Mutating a nanobody against a Streptomyces CPCC domain

The target is a cysteine-rich CPCC domain-containing protein from Streptomyces.

Target sequence: MNKDPEYVCRICGFDFEDVATWECGFPQYVICICCGMESGLEDTDLEKVRNYRAEWVANGALWASPRHQPENWDVLAQMANISAGWR

Starting nanobody, numbered sequentially along the chain: QVQLQESGGGLVQAGDSLRLSCAASGRTYIVYDMGWFRQAPGKEREFVAGIQDIKETTHYADFVKGRFTISRDNVKNTVYLQMNSLKPEDTAVYYCAAARSSRHGIPNEQYRYWGQGTQVTVSS

Co-folded model of the target and the binder:
């Protein structure tokens, strides 16, 4: 079984904590409140992930849901959460 | 799971205004589209207004026709329904509801999470 759940956005490194974005190899179709990708749509392979990330960064790394952005948010610290395979 | 709690219902006279609130609690990292529904005795529940979180796009049932406005507090996890020019036919239990958001275009969402409801009674 390919069951390792993923809780970290493949694009921007946002940690959903207890909400899986991918589970058992299946996307959970969760929209990232930070970068706005939906698991299963923009994050299905490395090329898509890198293209979406590049566009997101080029547009200023804005939060898709600004009301969730924490004070003193550090985008570089968050992106460090991205697993090596998705960088 | 998200939990929803409505408040702000009551007895008012025709022509009055009333603001309903829906406080959401629980998992905060899931994006929800929020909506208001109502149900009068003996009638089916009907959609009143909805708001998407990501785009903040609002949608209204035809019978609303500018009388009601849905909005979201940018700081609190709370959605409001401002109801103006109330009519006796607006008398109903009003429910707050939530559905997971989708970026696939027009939401064809199934509202899975519901509050307990708040009574609105409009007398003539």
């Amino acid at each position: 079984m390919n069951k390792d759940p993923e809780y970290v956005c493949r694009i921007c490194g946002f940690d959903f904590e207890d909400v899986a974005t991918w589970e058992c190899g299946f996307p959970q179709y969760v929209i990232c409140i930070c970068c706005g990708m939906e698991s299963g749509l923009e994050d299905t392979d490395l090329e898509k992930v890198r293209n979406y990330r590049a566009e997101w960064v080029a547009n200023g790394a804005l939060w898709a849901s600004p009301r969730h952005q924490p004070e003193n948010w550090d985008v570089l610290a968050q992106m460090a959460n991205i697993s090596a395979g998705w960088r | 799971q998200v939990q929803l709690q409505e408040s702000g219902g009551g007895l008012v006279q025709a022509g009055d205004s009333l603001r309903l609130s829906c406080a959401a609690s629980g998992r905060t990292y899931i994006v929800y589209d929020m909506g208001w529904f109502r149900q009068a005795p003996g009638k089916e529940r009907e959609f009143v207004a909805g708001i998407q979180d990501i785009k903040e796009t609002t949608h209204y049932a035809d019978f609303v026709k500018g009388r009601f406005t849905i909005s979201r507090d940018n700081v609190k996890n709370t959605v409001y329904l401002q109801m103006n020019s109330l009519k006796p036919e607006d008398t109903a239990v009003y429910y707050c509801a939530a559905a997971r958001s989708s970026r696939h275009g027009i939401p064809n969402e199934q509202y899975r999470y519901w509050g307990q409801g708040t009574q609105v009674t409009v007398s003539s």

All structures and binding effects here are computed rather than measured, and may be mistaken.

Trial 1. Problem: What does T to I at position 28, in the binder's CDR1, do? Solution: Predicted affinity is about unchanged. Both side chains only graze target H68, and new packing between binder V31 and target I31 brings no evident benefit. The starting design remains the incumbent.

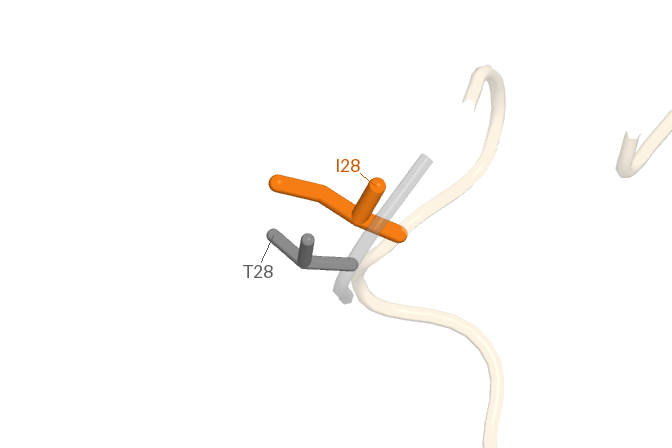
T to I at position 28, with no target residue near enough to draw; close-ups show old side chains gray, new ones orange and target residues blue. In every panel, a dashed line is a polar contact in that particular model; some don't hold up in repeat predictions, and the text doesn't count them.

Trial 2. Problem: How does R to I at position 27, in CDR1, fare? Solution: Predicted binding holds level, and the incumbent stays. The arginine only brushes target D18 and V19, and isoleucine makes no lasting contact, so there seems little to lose.

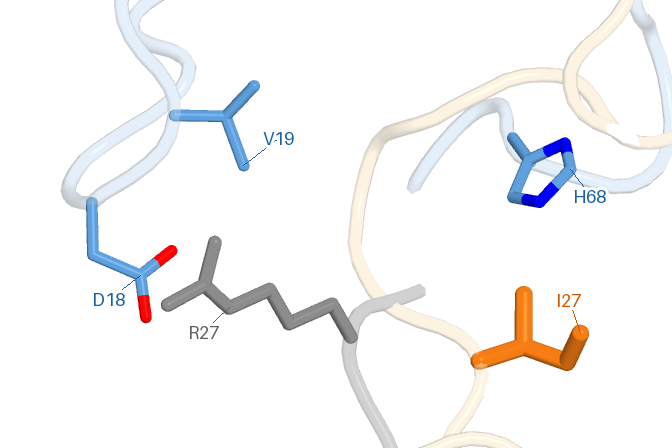
R to I at position 27, with target D18, V19 and H68.

Trial 3. Problem: What follows from R to T at position 27, Y to I at 29 and D to G at 53, in CDR2? Solution: Predicted affinity is far lower, so none is kept. In the incumbent, binder Y29 rests against target F14, F16, E17 and I33, while binder D53 hydrogen-bonds to target S65 and forms a salt bridge with R67. Glycine can supply neither side-chain bond, but the variant has no reliable placement and the cause is unresolved.

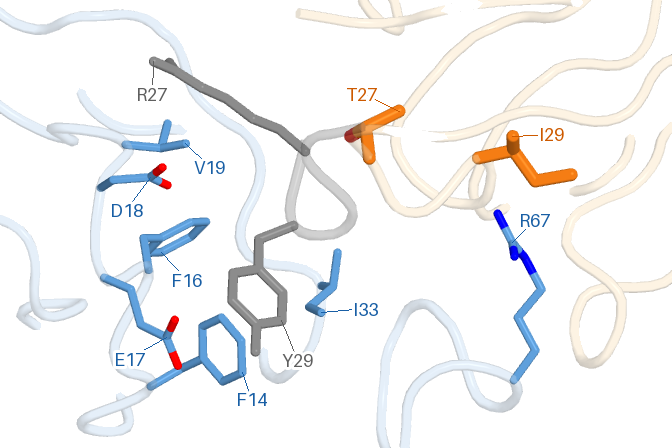
Y to I at position 29 and R to T at 27, overlaid on the incumbent's pose near target F14, F16, E17 and V19.

Trial 4. Problem: What about R to D at position 103, in CDR3? Solution: This is expected to hurt, and is dropped. The arginine lies against target I31, hydrogen-bonds to the G36 backbone and pairs with E42, while its own backbone bonds to target E38. The variant cannot be placed with confidence; plausibly, the two target glutamates repel aspartate.

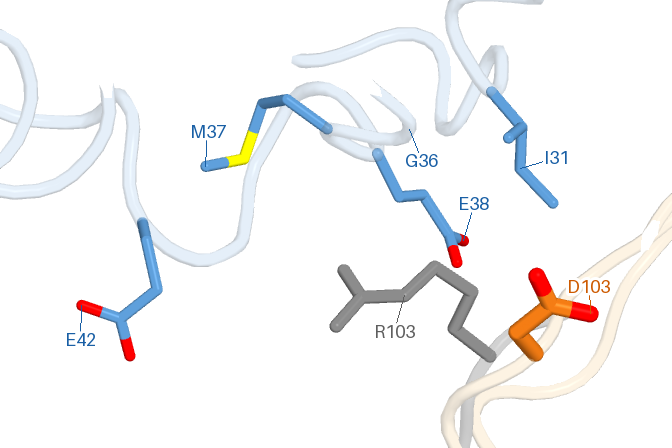
R to D at position 103, with target I31, G36, E38 and E42.

Trial 5. Problem: How do D to Q at position 53, R to V at 100 and R to N at 103 fare together? Solution: They make a poorer predicted binder and are discarded. Binder R100, in CDR3, hardly reaches target Q28 and V30, but the other mutations remove the charges that pair with target R67 and E42. That may matter, though the variant's pose is uncertain.

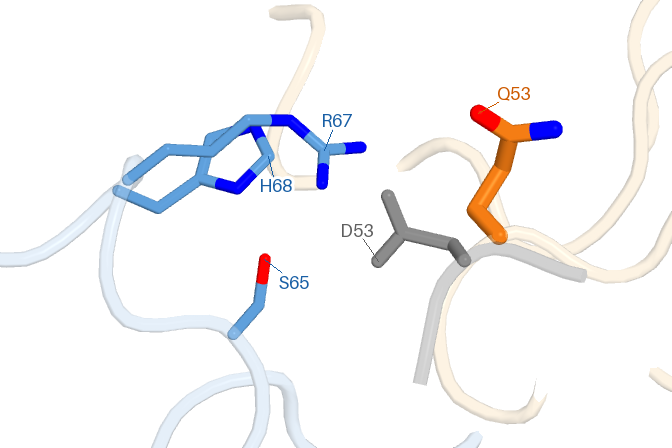
D to Q at position 53, with target S65, R67 and H68.

Trial 6. Problem: What comes of V to G at position 31, D to Q at 53 and R to A at 103? Solution: Predicted affinity decreases, and the incumbent stands. Binder V31, in CDR1, only skims target I31 and I33. Glycine may loosen that loop, and the same salt bridges become impossible, but no dependable pose emerges to test either idea.

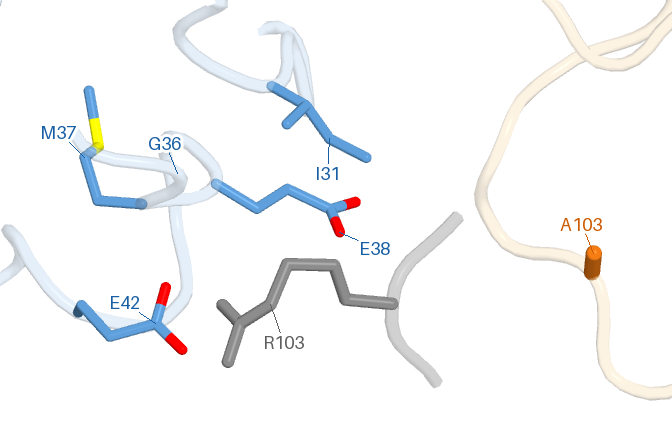
R to A at position 103, overlaid on the incumbent's pose near target G36, E38 and E42.

Trial 7. Problem: What does R to S at position 103 do alone? Solution: Predicted affinity is much the same, and the incumbent stays. Serine gives up the contacts with target I31, G36 and E42, but keeps the backbone bond to E38 and adds another hydrogen bond to it. A small hydroxyl can apparently compensate, so positive charge here is not essential.

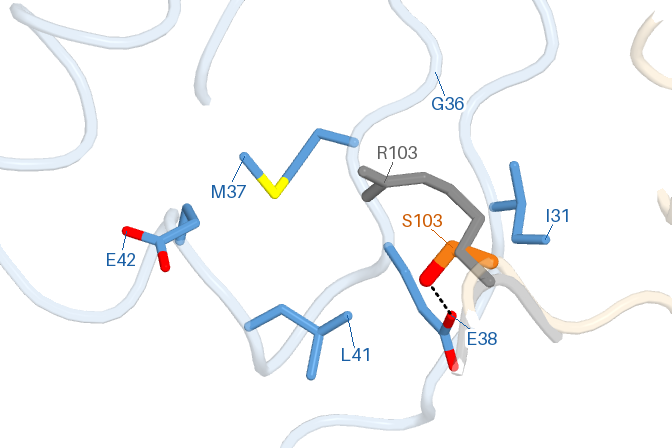
R to S at position 103, with target G36, E38 and E42.

Trial 8. Problem: How do Y to N at position 29, H to P at 104 and I to V at 106 fare? Solution: The set is expected to hurt and is left behind. Asparagine offers less nonpolar surface to target F14 and F16. In CDR3, proline replaces a histidine lying on target L41 and may distort the loop, while binder I106 has no stable contact to lose. With no convincing pose, these explanations remain guesses.

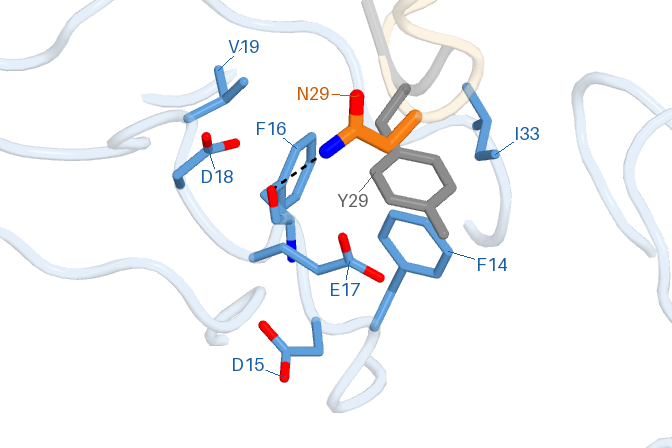
Y to N at position 29, with target F14, F16, E17 and I33.

Trial 9. Problem: What happens with D to N at position 53, R to F at 103 and H to F at 104? Solution: Predicted affinity is lower, so the incumbent holds. Asparagine lacks the charge that pairs with target R67, and phenylalanine rings offer no hydrogen bonds to E38 or E42. The variant's placement is too doubtful to single out a cause.

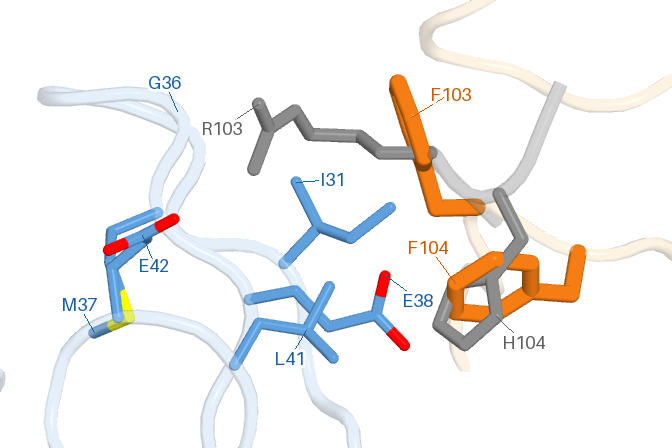
R to F at position 103 and H to F at 104, with target E38, L41 and E42.

Trial 10. Problem: What about Y to F at position 29, S to Y at 101 and R to E at 103? Solution: This is a poorer predicted binder and is not retained. Position 29 keeps its ring, while binder S101 in CDR3, which just grazes target I31, grows much larger. No pose is trustworthy, but glutamate near target E38 and E42 would fit the repulsion suggested in trial 4.

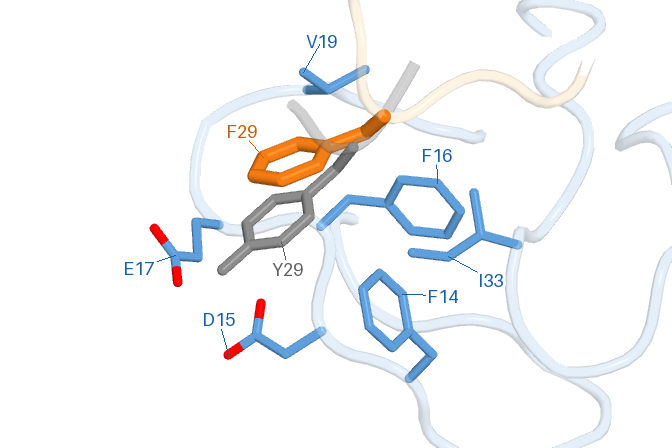
Y to F at position 29, with target F14, F16, E17 and I33.

Trial 11. Problem: How do D to W at position 53, S to V at 101 and H to Y at 104 fare? Solution: Predicted affinity decreases, leaving the incumbent in place. Tryptophan puts neutral bulk where aspartate meets target S65 and R67, and the other side chains grow beside target I31 and L41. Crowding is possible, but the variant's position is unsettled.

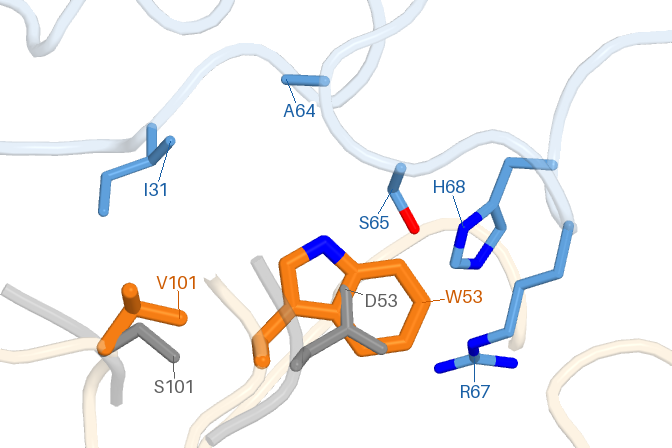
D to W at position 53 and S to V at 101, overlaid on the incumbent's pose near target I31, S65 and R67.

Trial 12. Problem: What follows from Y to F at position 29, D to Y at 53 and R to N at 100? Solution: Together they are expected to hurt, and none is kept. Again there is no reliable pose. Losing the charge opposite target R67 is a recurring suspect, though it is not isolated here.

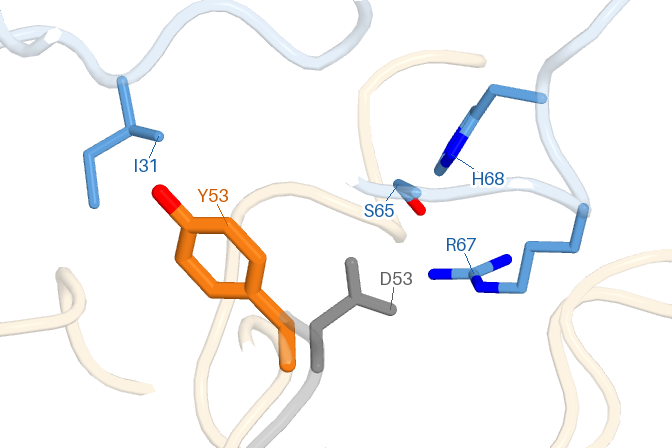
D to Y at position 53, overlaid on the incumbent's pose near target S65 and R67.

Trial 13. Problem: What does S to T at position 102, in CDR3, do? Solution: Predicted affinity increases, and this becomes the incumbent. Serine only brushes target I31 and E38, whereas threonine hydrogen-bonds to E38. Its added methyl group may hold the hydroxyl toward the carboxylate. Binder I54 also gains packing against target S65.

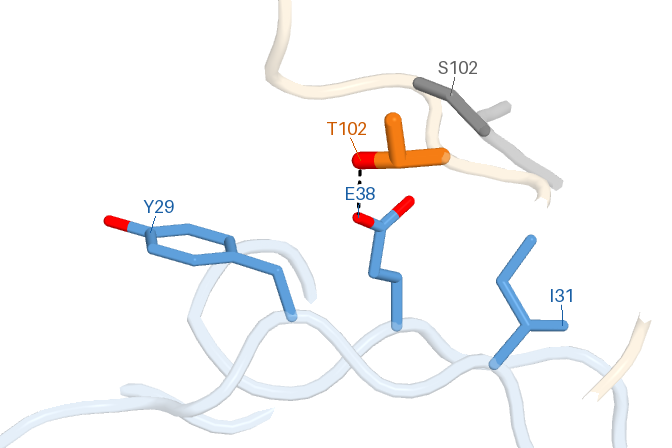
S to T at position 102, with target Y29, I31 and E38.

Trial 14. Problem: How do Y to F at position 29, R to F at 103 and H to L at 104 fare? Solution: The result is a much poorer predicted binder, and the incumbent stays. In that incumbent, binder R103 pairs with both target E38 and E42, and binder H104 rests on target Y29. Nonpolar replacements probably suit this acidic patch badly, although the variant cannot be placed reliably.

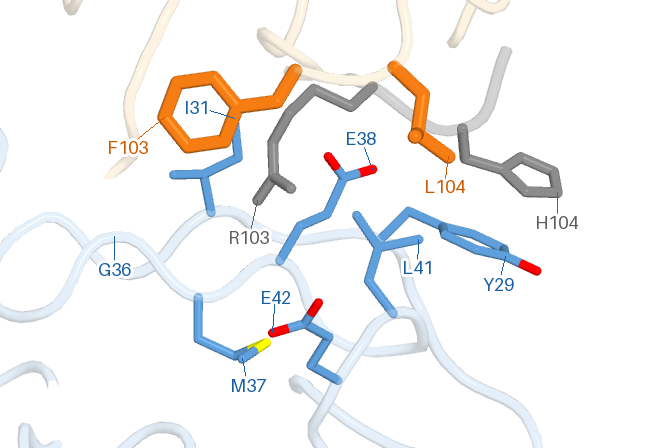
R to F at position 103 and H to L at 104, with target Y29, E38, L41 and E42.

Trial 15. Problem: What comes of T to I at position 28, Y to T at 29 and T to S at 57? Solution: Predicted affinity is far higher, and all three join T102 in the new incumbent. Binder I28 packs against target H68, replacing a backbone hydrogen bond. Binder T29 still lies against target F14, F16 and E17, and now hydrogen-bonds to the F16 backbone and, through its own backbone, to that of I33. Position 57, in CDR2, has no lasting contact either way. Binder R27 gains a salt bridge to target E17, and binder I30 gains packing on target F16 and V30; the contact of binder I54 with target S65 and the salt bridge from binder R103 to target E38 disappear. The smaller residue at 29 may let CDR1 settle closer, but no mutation can take sole credit, and I28 alone was neutral in trial 1.

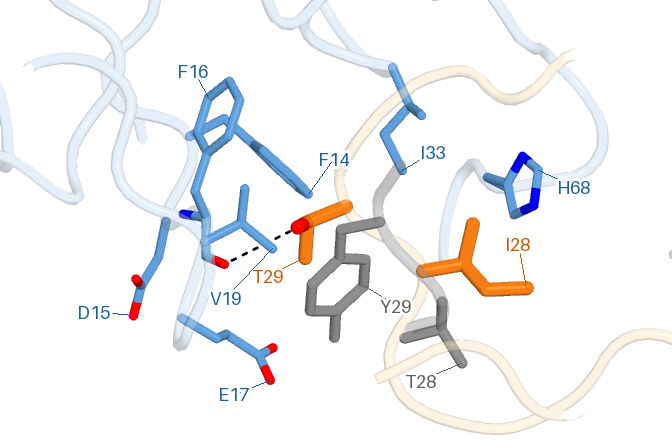
Y to T at position 29 and T to I at 28, with target F14, F16, E17, I33 and H68.

Trial 16. Problem: What about V to S at position 31, S to V at 101 and R to K at 103? Solution: Predicted affinity decreases sharply, and the set is dropped. Binder V31 packs on target I31 and I33 and pairs backbones with I31; serine scarcely reaches either. Lysine retains the bonds to target G36, E38 and E42, and position 101 stays marginal. Binder I28 and N77 lose their packing and hydrogen bond, respectively, with target H68, and binder T29 loses its backbone bond to target I33. This suggests CDR1 slipping, though the mutations are not separated.

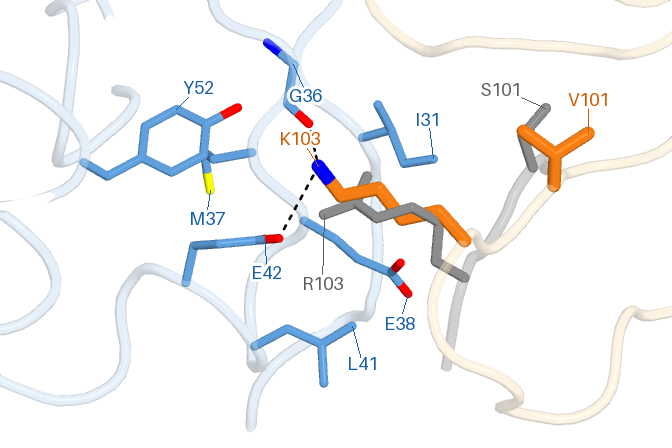
R to K at position 103 and S to V at 101, with target I31, G36, E38 and E42.

The best design comes from trial 15 and carries I28, T29, S57 and T102. It is a far better predicted binder than the start, with a confidently modelled interface.

Final sequence: QVQLQESGGGLVQAGDSLRLSCAASGRITIVYDMGWFRQAPGKEREFVAGIQDIKESTHYADFVKGRFTISRDNVKNTVYLQMNSLKPEDTAVYYCAAARSTRHGIPNEQYRYWGQGTQVTVSS

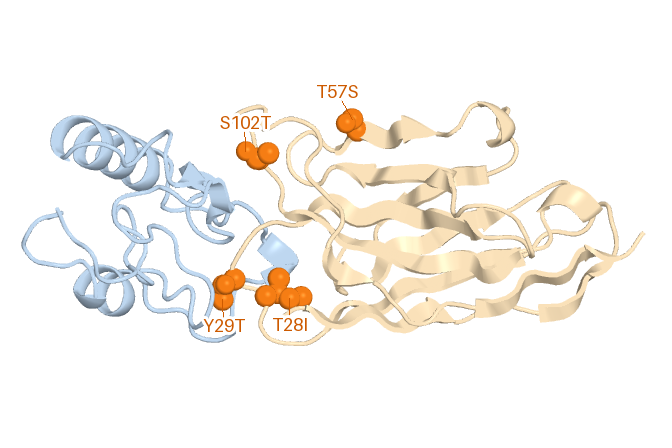
The final complex, with the target pale blue, the binder pale orange and side chains that differ from the start as orange spheres.

What does this target want? The predictions favor a CDR1 that combines nonpolar packing with backbone hydrogen bonds: compact, branched residues at binder positions 29 to 31 against target F14, F16, V19, V30, I31 and I33. Around these, binder R27 pairs with target E17, and binder I28 and framework N77 meet target H68.

In CDR3, the predictions favor hydrogen-bond donors facing target E38 and E42: threonine at 102, and arginine at 103, where serine is also tolerated. Binder H104 rests on target Y29. An acid at binder position 53 complements target R67, which also lies near the like charge of framework R72.

The predictions argue against an acid at 103. More tentatively, because these mutations appear only in combinations, they also disfavor nonpolar residues at 103, replacing D53 or H104, and shrinking V31.